Scientist: The target is a DUF2442 domain-containing protein from a Chitinophagaceae bacterium, possibly just one domain of it. Where does our 92-residue minibinder sit?

Colleague: Across a set of strands, the N-terminal loop and the helical region near the C-terminus. Structures and binding outcomes here are all computational estimates, with nothing measured.

Scientist: The target sequence is MQIQFIRAVQFSLLIKLDGRLREFNFRKIRNSEVETFSVNVCNERGDRIFFDMKKLDSSWDFTPSNLPGWIEQNKKVIRQAVEDELPNW

The binder starts as MLEEEYDRKQNYYYDAVYYFFRGGYDRDDLLRSQRLMRRWYNDVVVLLRRALEEEGEELDEEELEEIRLLLRYANRQYRRYVNFIADLLAQQ

A model of the two together, with the target as the first chain:
Amino acid sequence: MQIQFIRAVQFSLLIKLDGRLREFNFRKIRNSEVETFSVNVCNERGDRIFFDMKKLDSSWDFTPSNLPGWIEQNKKVIRQAVEDELPNW
Amino acid sequence: MLEEEYDRKQNYYYDAVYYFFRGGYDRDDLLRSQRLMRRWYNDVVVLLRRALEEEGEELDEEELEEIRLLLRYANRQYRRYVNFIADLLAQQ
């Protein structure tokens, strides 16, 4: 059996934002010069919103810059949830 | 390839999440989500334990640790969802 992995850091987090539970899905981008996660989350209509989180100068930067307000206003909570999960990996 | 098989099992996980969130905790959707989450968990555990059993002596320590990390993750996620769904069903 061929393995391939090599730190397939991929996880989902249930994060409560503005009273609503949301499931964020994170996958580490393996060949990135900067620690980067590809992230998605469903909105209330079931559409998936995609963005990246890049760790720059000890802080997570979200890209693109024009994310929905319920994400933009809750970046601190999302960052903390990621930082709490990473030591498990 | 183990990674490809693992990635295919994640489809059960994503389907479980879909039914969990789509319809305001409808009982049938919650039960379907629970069934899919159990299927995901069982399939992942079987897959990864088989890899350890059949290939374990040929894997280096980093490969072994990666499989162990994925097993711990699967167990943690399964407990989170099963407990949460069970609580919601008990409120029905």

Each round mutates one binder residue in the incumbent, the best design so far. First comes Phe21 to Leu, in helix 1. The ring lies against the target's Leu14, Leu21 and Glu23.

Colleague: Computed binding goes up, making this the incumbent. The leucine keeps both target leucines, and binder Phe20 now reaches them too. A smaller hydrophobic side chain may let the helix settle better.

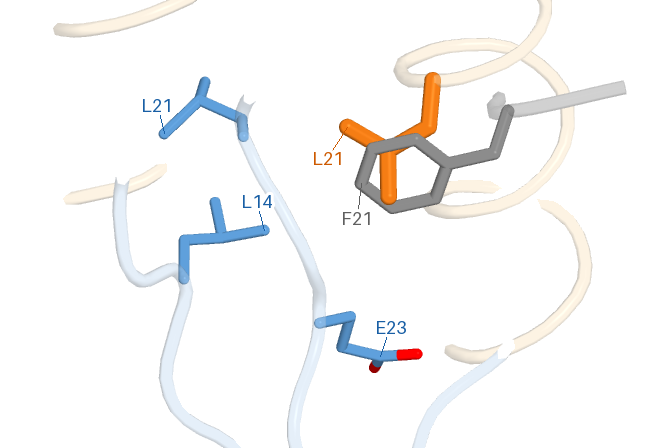
Phe21 to Leu beside target Leu14, Leu21 and Glu23, with the old side chain gray, the new one orange and target residues blue. Dashes in these pictures mark polar contacts in a single prediction; the discussion ignores those that don't recur across predictions.

Scientist: What about Tyr73 to Asp, in helix 3? The tyrosine contacts target Phe11 and Trp89 and hydrogen-bonds to the Ser12 backbone.

Colleague: Predicted affinity is much lower, and no reliable pose emerges. A short, charged side chain probably suits those aromatic neighbors poorly.

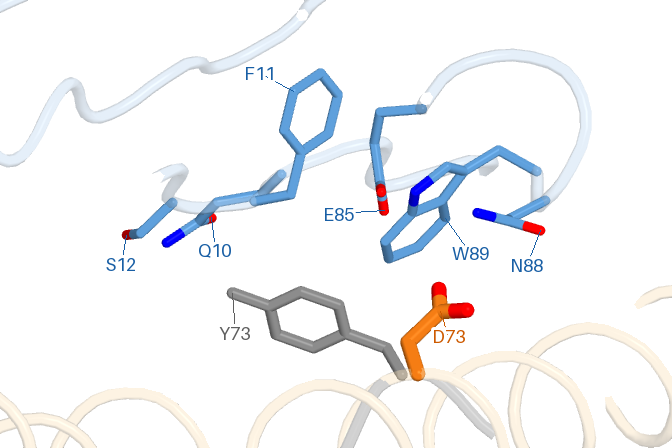
Tyr73 to Asp, overlaid on the earlier pose, near target Phe11, Ser12 and Trp89.

Scientist: Next is Tyr13 to Lys, where the ring rests on target Ser12.

Colleague: That is predicted to impair binding. Lysine hydrogen-bonds to Ser12 and forms a salt bridge with target Glu23, but the binder shifts and loses contacts with the target's N-terminus. The new charge pair apparently doesn't compensate.

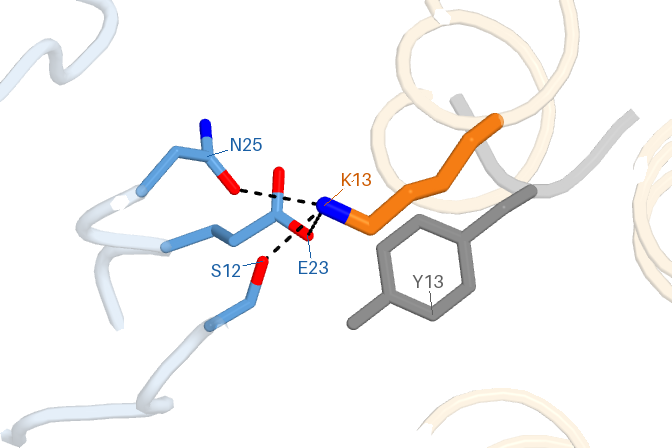
Tyr13 to Lys with target Ser12, Glu23 and Asn25.

Scientist: And Glu63 to Met? The glutamate touches target Ile3.

Colleague: Computed binding hardly moves, so the incumbent stays. Methionine reaches target Phe5 as well as Ile3, but the extra hydrophobic contact brings no evident benefit.

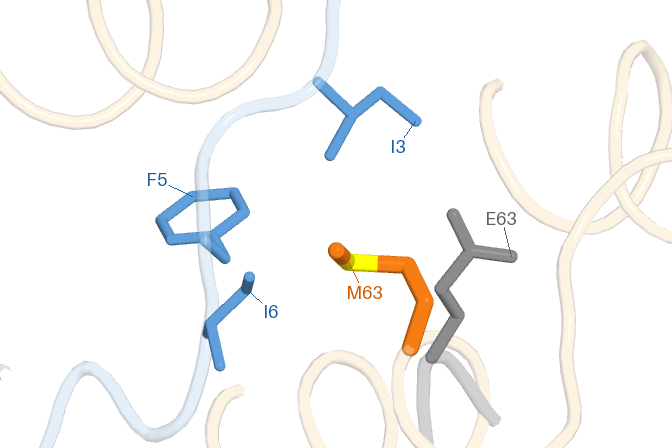
Glu63 to Met with target Ile3, Phe5 and Ile6.

Scientist: Leu2 lies against target Ile3 and Phe5, with a backbone hydrogen bond to Gln2. What does Leu2 to Trp do?

Colleague: It gives a poorer predicted binder. Tryptophan touches target Ile6 instead, and the neighboring binder residues lose contacts too. The bulky ring may not fit along this loop.

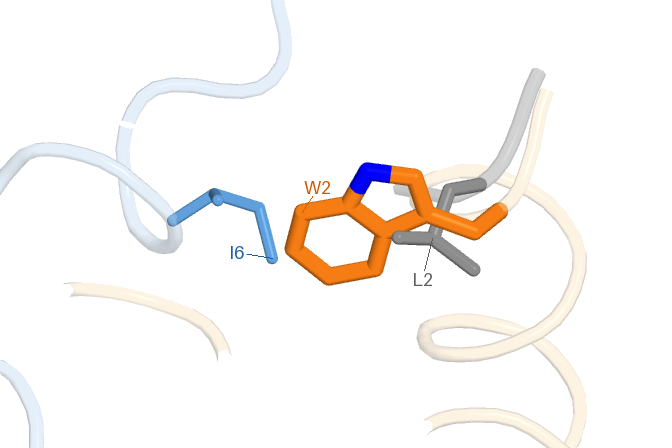
Leu2 to Trp near target Ile6, with the old binder overlaid on the new pose.

Scientist: Now Leu21 to Lys, at the binder position that meets the target's Leu14 and Leu21.

Colleague: It is less likely to bind, by the model. Lysine only grazes target Cys42, and binder Phe20 loses target Leu14. A charged group seems a bad match for that hydrophobic patch.

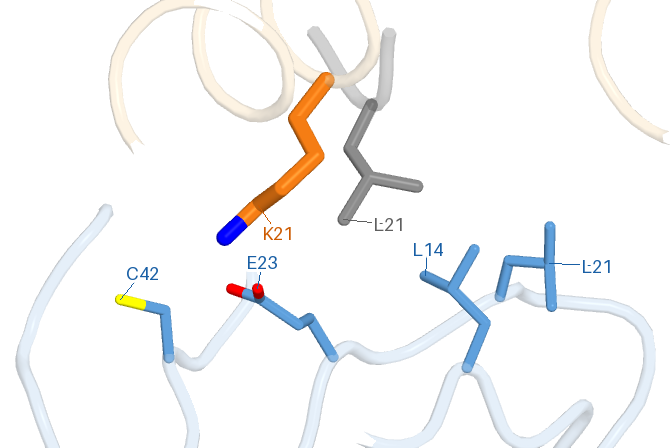
Leu21 to Lys with target Leu14, Leu21, Glu23 and Cys42.

Scientist: How does Tyr73 to Met fare, replacing the ring by target Phe11, Ser12 and Trp89?

Colleague: Computed binding goes down sharply, leaving no dependable pose. Hydrophobicity alone appears insufficient, since methionine offers neither the flat ring nor the hydroxyl.

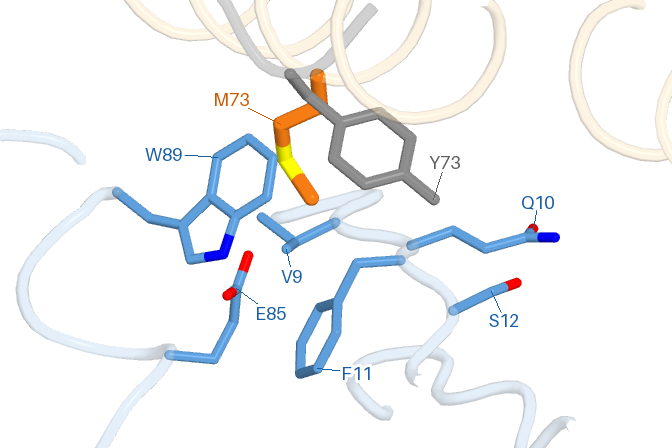
Tyr73 to Met near target Phe11, Ser12 and Trp89.

Scientist: Then Leu70 to Lys. The leucine sits against target Phe5 and Trp89.

Colleague: Predicted affinity is about level, and the mutation isn't kept. Lysine retains Phe5 and hydrogen-bonds to the backbone of target Ala8, perhaps offsetting the loss of Trp89 and some packing elsewhere.

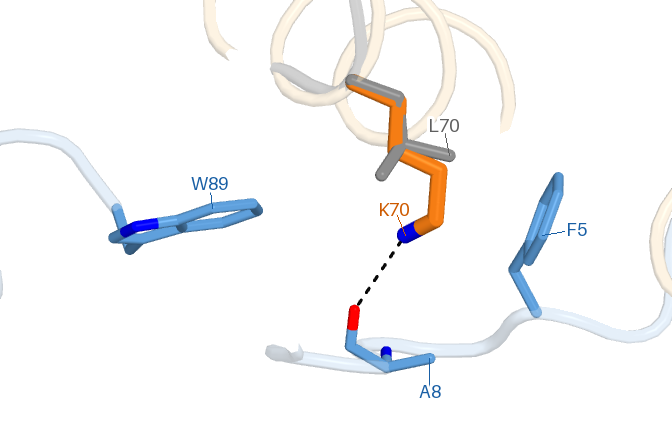
Leu70 to Lys with target Phe5, Ala8 and Trp89.

Scientist: What of Glu66 to Met? The glutamate touches target Phe5, Ile6 and Arg7, and hydrogen-bonds to the backbone from Ile6 to Ala8.

Colleague: The predicted binding is much the same, so the incumbent holds. Methionine keeps Ile6 and Arg7 but drops the hydrogen bonds, which suggests they contribute little in this pose.

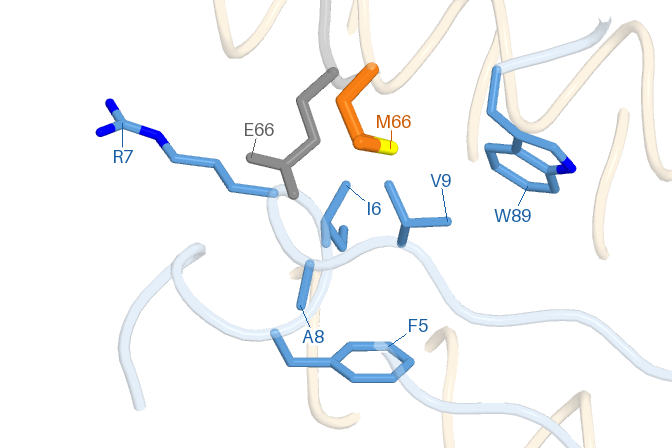
Glu66 to Met beside target Phe5, Ile6, Arg7 and Ala8.

Scientist: Take Leu2 to Met, again starting from the contacts with target Gln2, Ile3 and Phe5.

Colleague: This is a better predicted binder and becomes the incumbent. Methionine holds no consistent contact here, but the pose shifts. Binder Tyr6 and Tyr13 hydrogen-bond to target Gln10 and Glu23 respectively, and binder Asp7 pairs with target Arg27. The benefit may come from that repositioning.

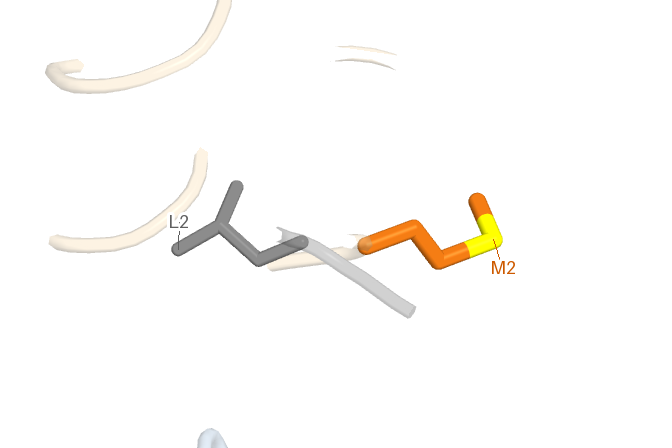
Leu2 to Met, with the old binder overlaid on the new pose and no target residue close enough to draw.

Scientist: In this pose, Tyr73 contacts target Gln10 and Phe11 and hydrogen-bonds to Ser12. What happens with Tyr73 to Gln?

Colleague: The model finds it far less likely to bind and cannot place it with confidence. Glutamine can hydrogen-bond, so taken with aspartate and methionine, this points to a need for the aromatic ring.

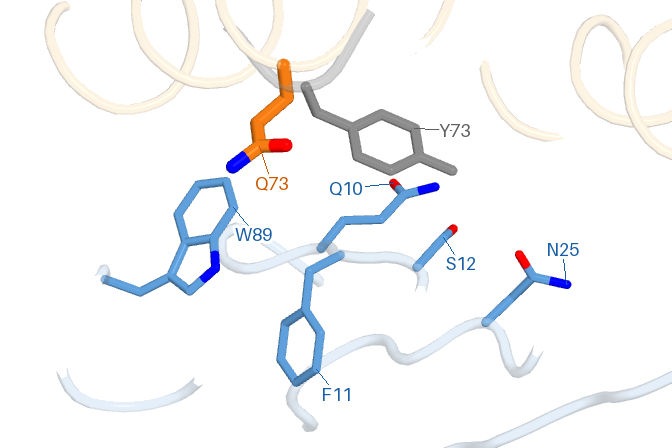
Tyr73 to Gln, overlaid on the earlier pose, near target Gln10, Phe11 and Ser12.

Scientist: The binder's Gln10 only brushes the target's Gln10 and Arg27. How about Gln10 to Ala?

Colleague: Predicted affinity is far lower. Alanine makes no lasting contact, and binder Glu62 and Glu66 lose their salt bridges to target Arg30. The glutamine's own light contacts don't explain so large an effect.

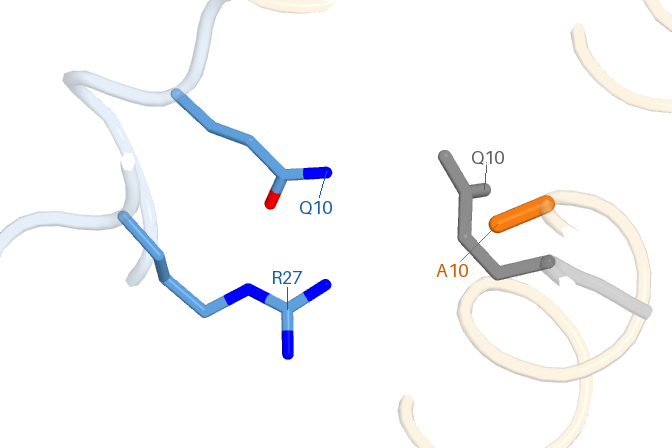
Gln10 to Ala with target Gln10 and Arg27.

Scientist: And Tyr6 to Ala, where the tyrosine hydrogen-bonds to target Gln10?

Colleague: It is predicted to impair binding severely, with no trustworthy pose. The tyrosine may anchor helix 1, though this mutation can't separate the ring's role from the hydroxyl's.

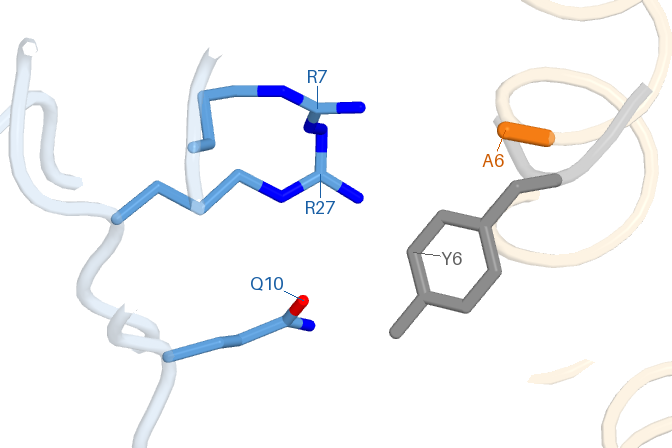
Tyr6 to Ala, overlaid on the earlier pose, near target Arg7, Gln10 and Arg27.

Scientist: Next, Leu21 to Ser. The binder's leucine now touches target Leu14, Leu21 and Arg22.

Colleague: Computed binding goes down steeply. That packing gives way to a backbone hydrogen bond with target Arg20, and the binder shifts, breaking its links to target Gln10 and Arg27. Serine is probably too small and polar to cover the patch.

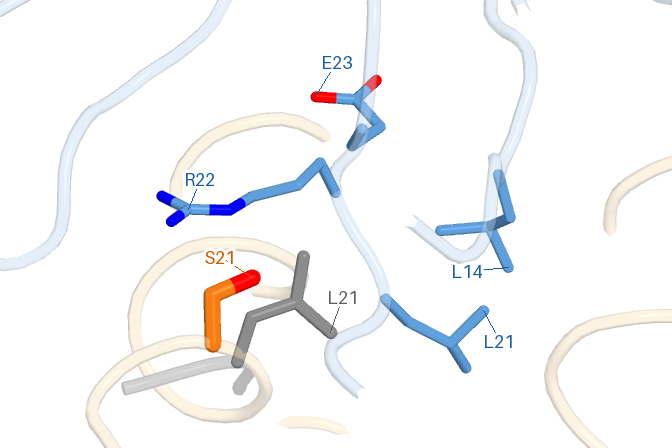
Leu21 to Ser with target Leu14, Leu21, Arg22 and Glu23.

Scientist: In helix 2, Glu55 lies against target Met1 and Ile3. What does Glu55 to Arg do?

Colleague: It leaves predicted affinity essentially unchanged and isn't carried forward. Arginine has no stable target contact, so this peripheral position seems to matter little.

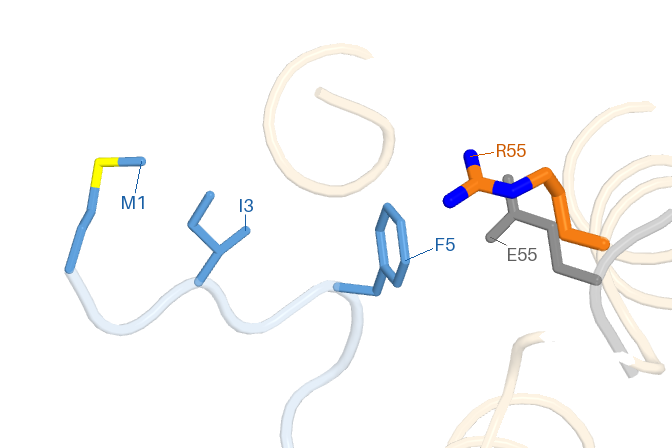
Glu55 to Arg with target Met1, Ile3 and Phe5.

Scientist: Then Tyr81 to Leu. The tyrosine rests on target Glu23 and hydrogen-bonds to it.

Colleague: The result is a poorer predicted binder. Leucine meets target Leu14 instead, the pose shifts, and binder Tyr13 also lets go of Glu23. That carboxylate likely prefers a hydrogen-bond donor, which leucine's side chain lacks.

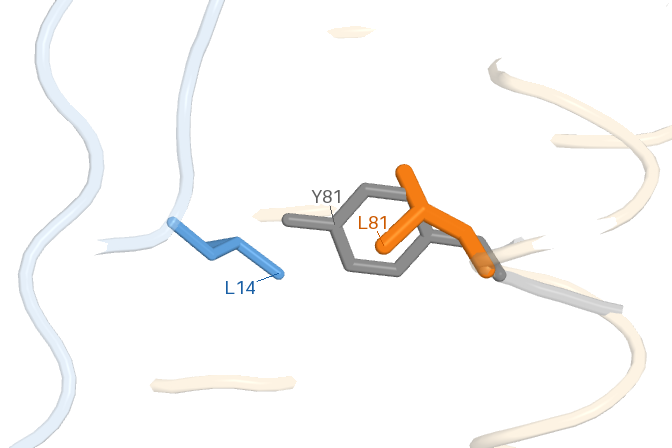
Tyr81 to Leu near target Leu14, with the old binder overlaid on the new pose.

Scientist: Glu66 currently touches target Ala8 and forms a salt bridge with Arg30. What about Glu66 to Arg?

Colleague: By the model, it is much less likely to bind. Arginine hydrogen-bonds to the target backbone from Ile6 to Ala8, in a shifted pose where binder Tyr6 and Asp7 lose their partners. Repulsion from Arg30 is a plausible cause.

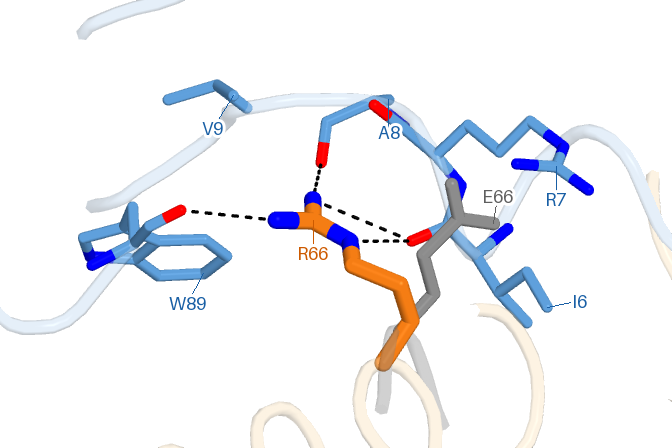
Glu66 to Arg near target Ile6, Arg7 and Ala8, with the old binder overlaid on the new pose.

Scientist: And Glu66 to Asp, from those same contacts with target Ala8 and Arg30?

Colleague: That is predicted to improve binding, and it becomes the incumbent. Aspartate keeps both partners and adds target Phe5, while binder Glu3 pairs with target Arg27 and binder Leu70 reaches Ala8. The shorter acid may allow a snugger fit.

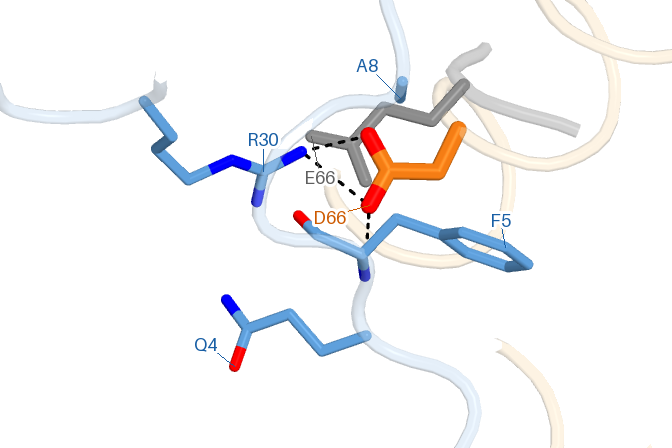
Glu66 to Asp with target Gln4, Phe5, Ala8 and Arg30.

Scientist: Which design is best overall?

Colleague: The one combining Phe21 to Leu, Leu2 to Met and Glu66 to Asp. It has a confidently modelled interface and far higher predicted affinity than the start. Here Met2 does contact the target, at Met1, Gln2, Ile3 and Phe5.

Its sequence is MMEEEYDRKQNYYYDAVYYFLRGGYDRDDLLRSQRLMRRWYNDVVVLLRRALEEEGEELDEEELEDIRLLLRYANRQYRRYVNFIADLLAQQ

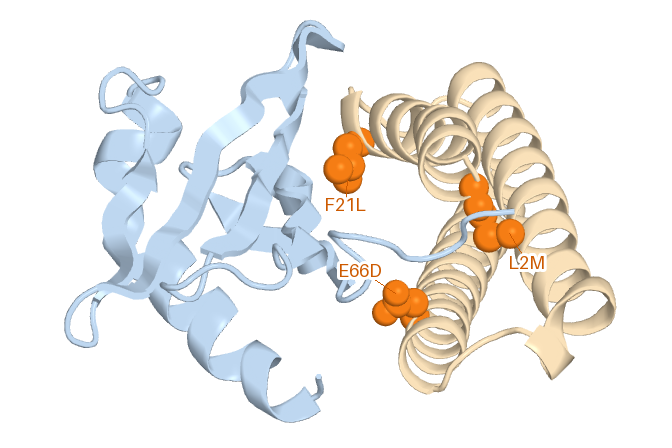
The final complex, with the target pale blue, the binder pale orange and side chains that differ from the start as orange spheres.

Scientist: So what does this target want from a binder?

Colleague: The predictions favor tyrosines facing its strands: binder Tyr73 at target Phe11 and Ser12, Tyr6 at target Gln10, and Tyr13 and Tyr81 at target Glu23. They also favor leucine at binder position 21 for the hydrophobic patch, a short acid at 66 facing target Arg30, flexible methionine at 2 and, for unclear reasons, glutamine at 10. Binder positions 55, 63 and 70 tolerate the mutations tried. The model argues against giving up those tyrosines, trimming position 10 to alanine, or placing a polar residue at 21, a bulky ring at 2 or a positive charge at 66.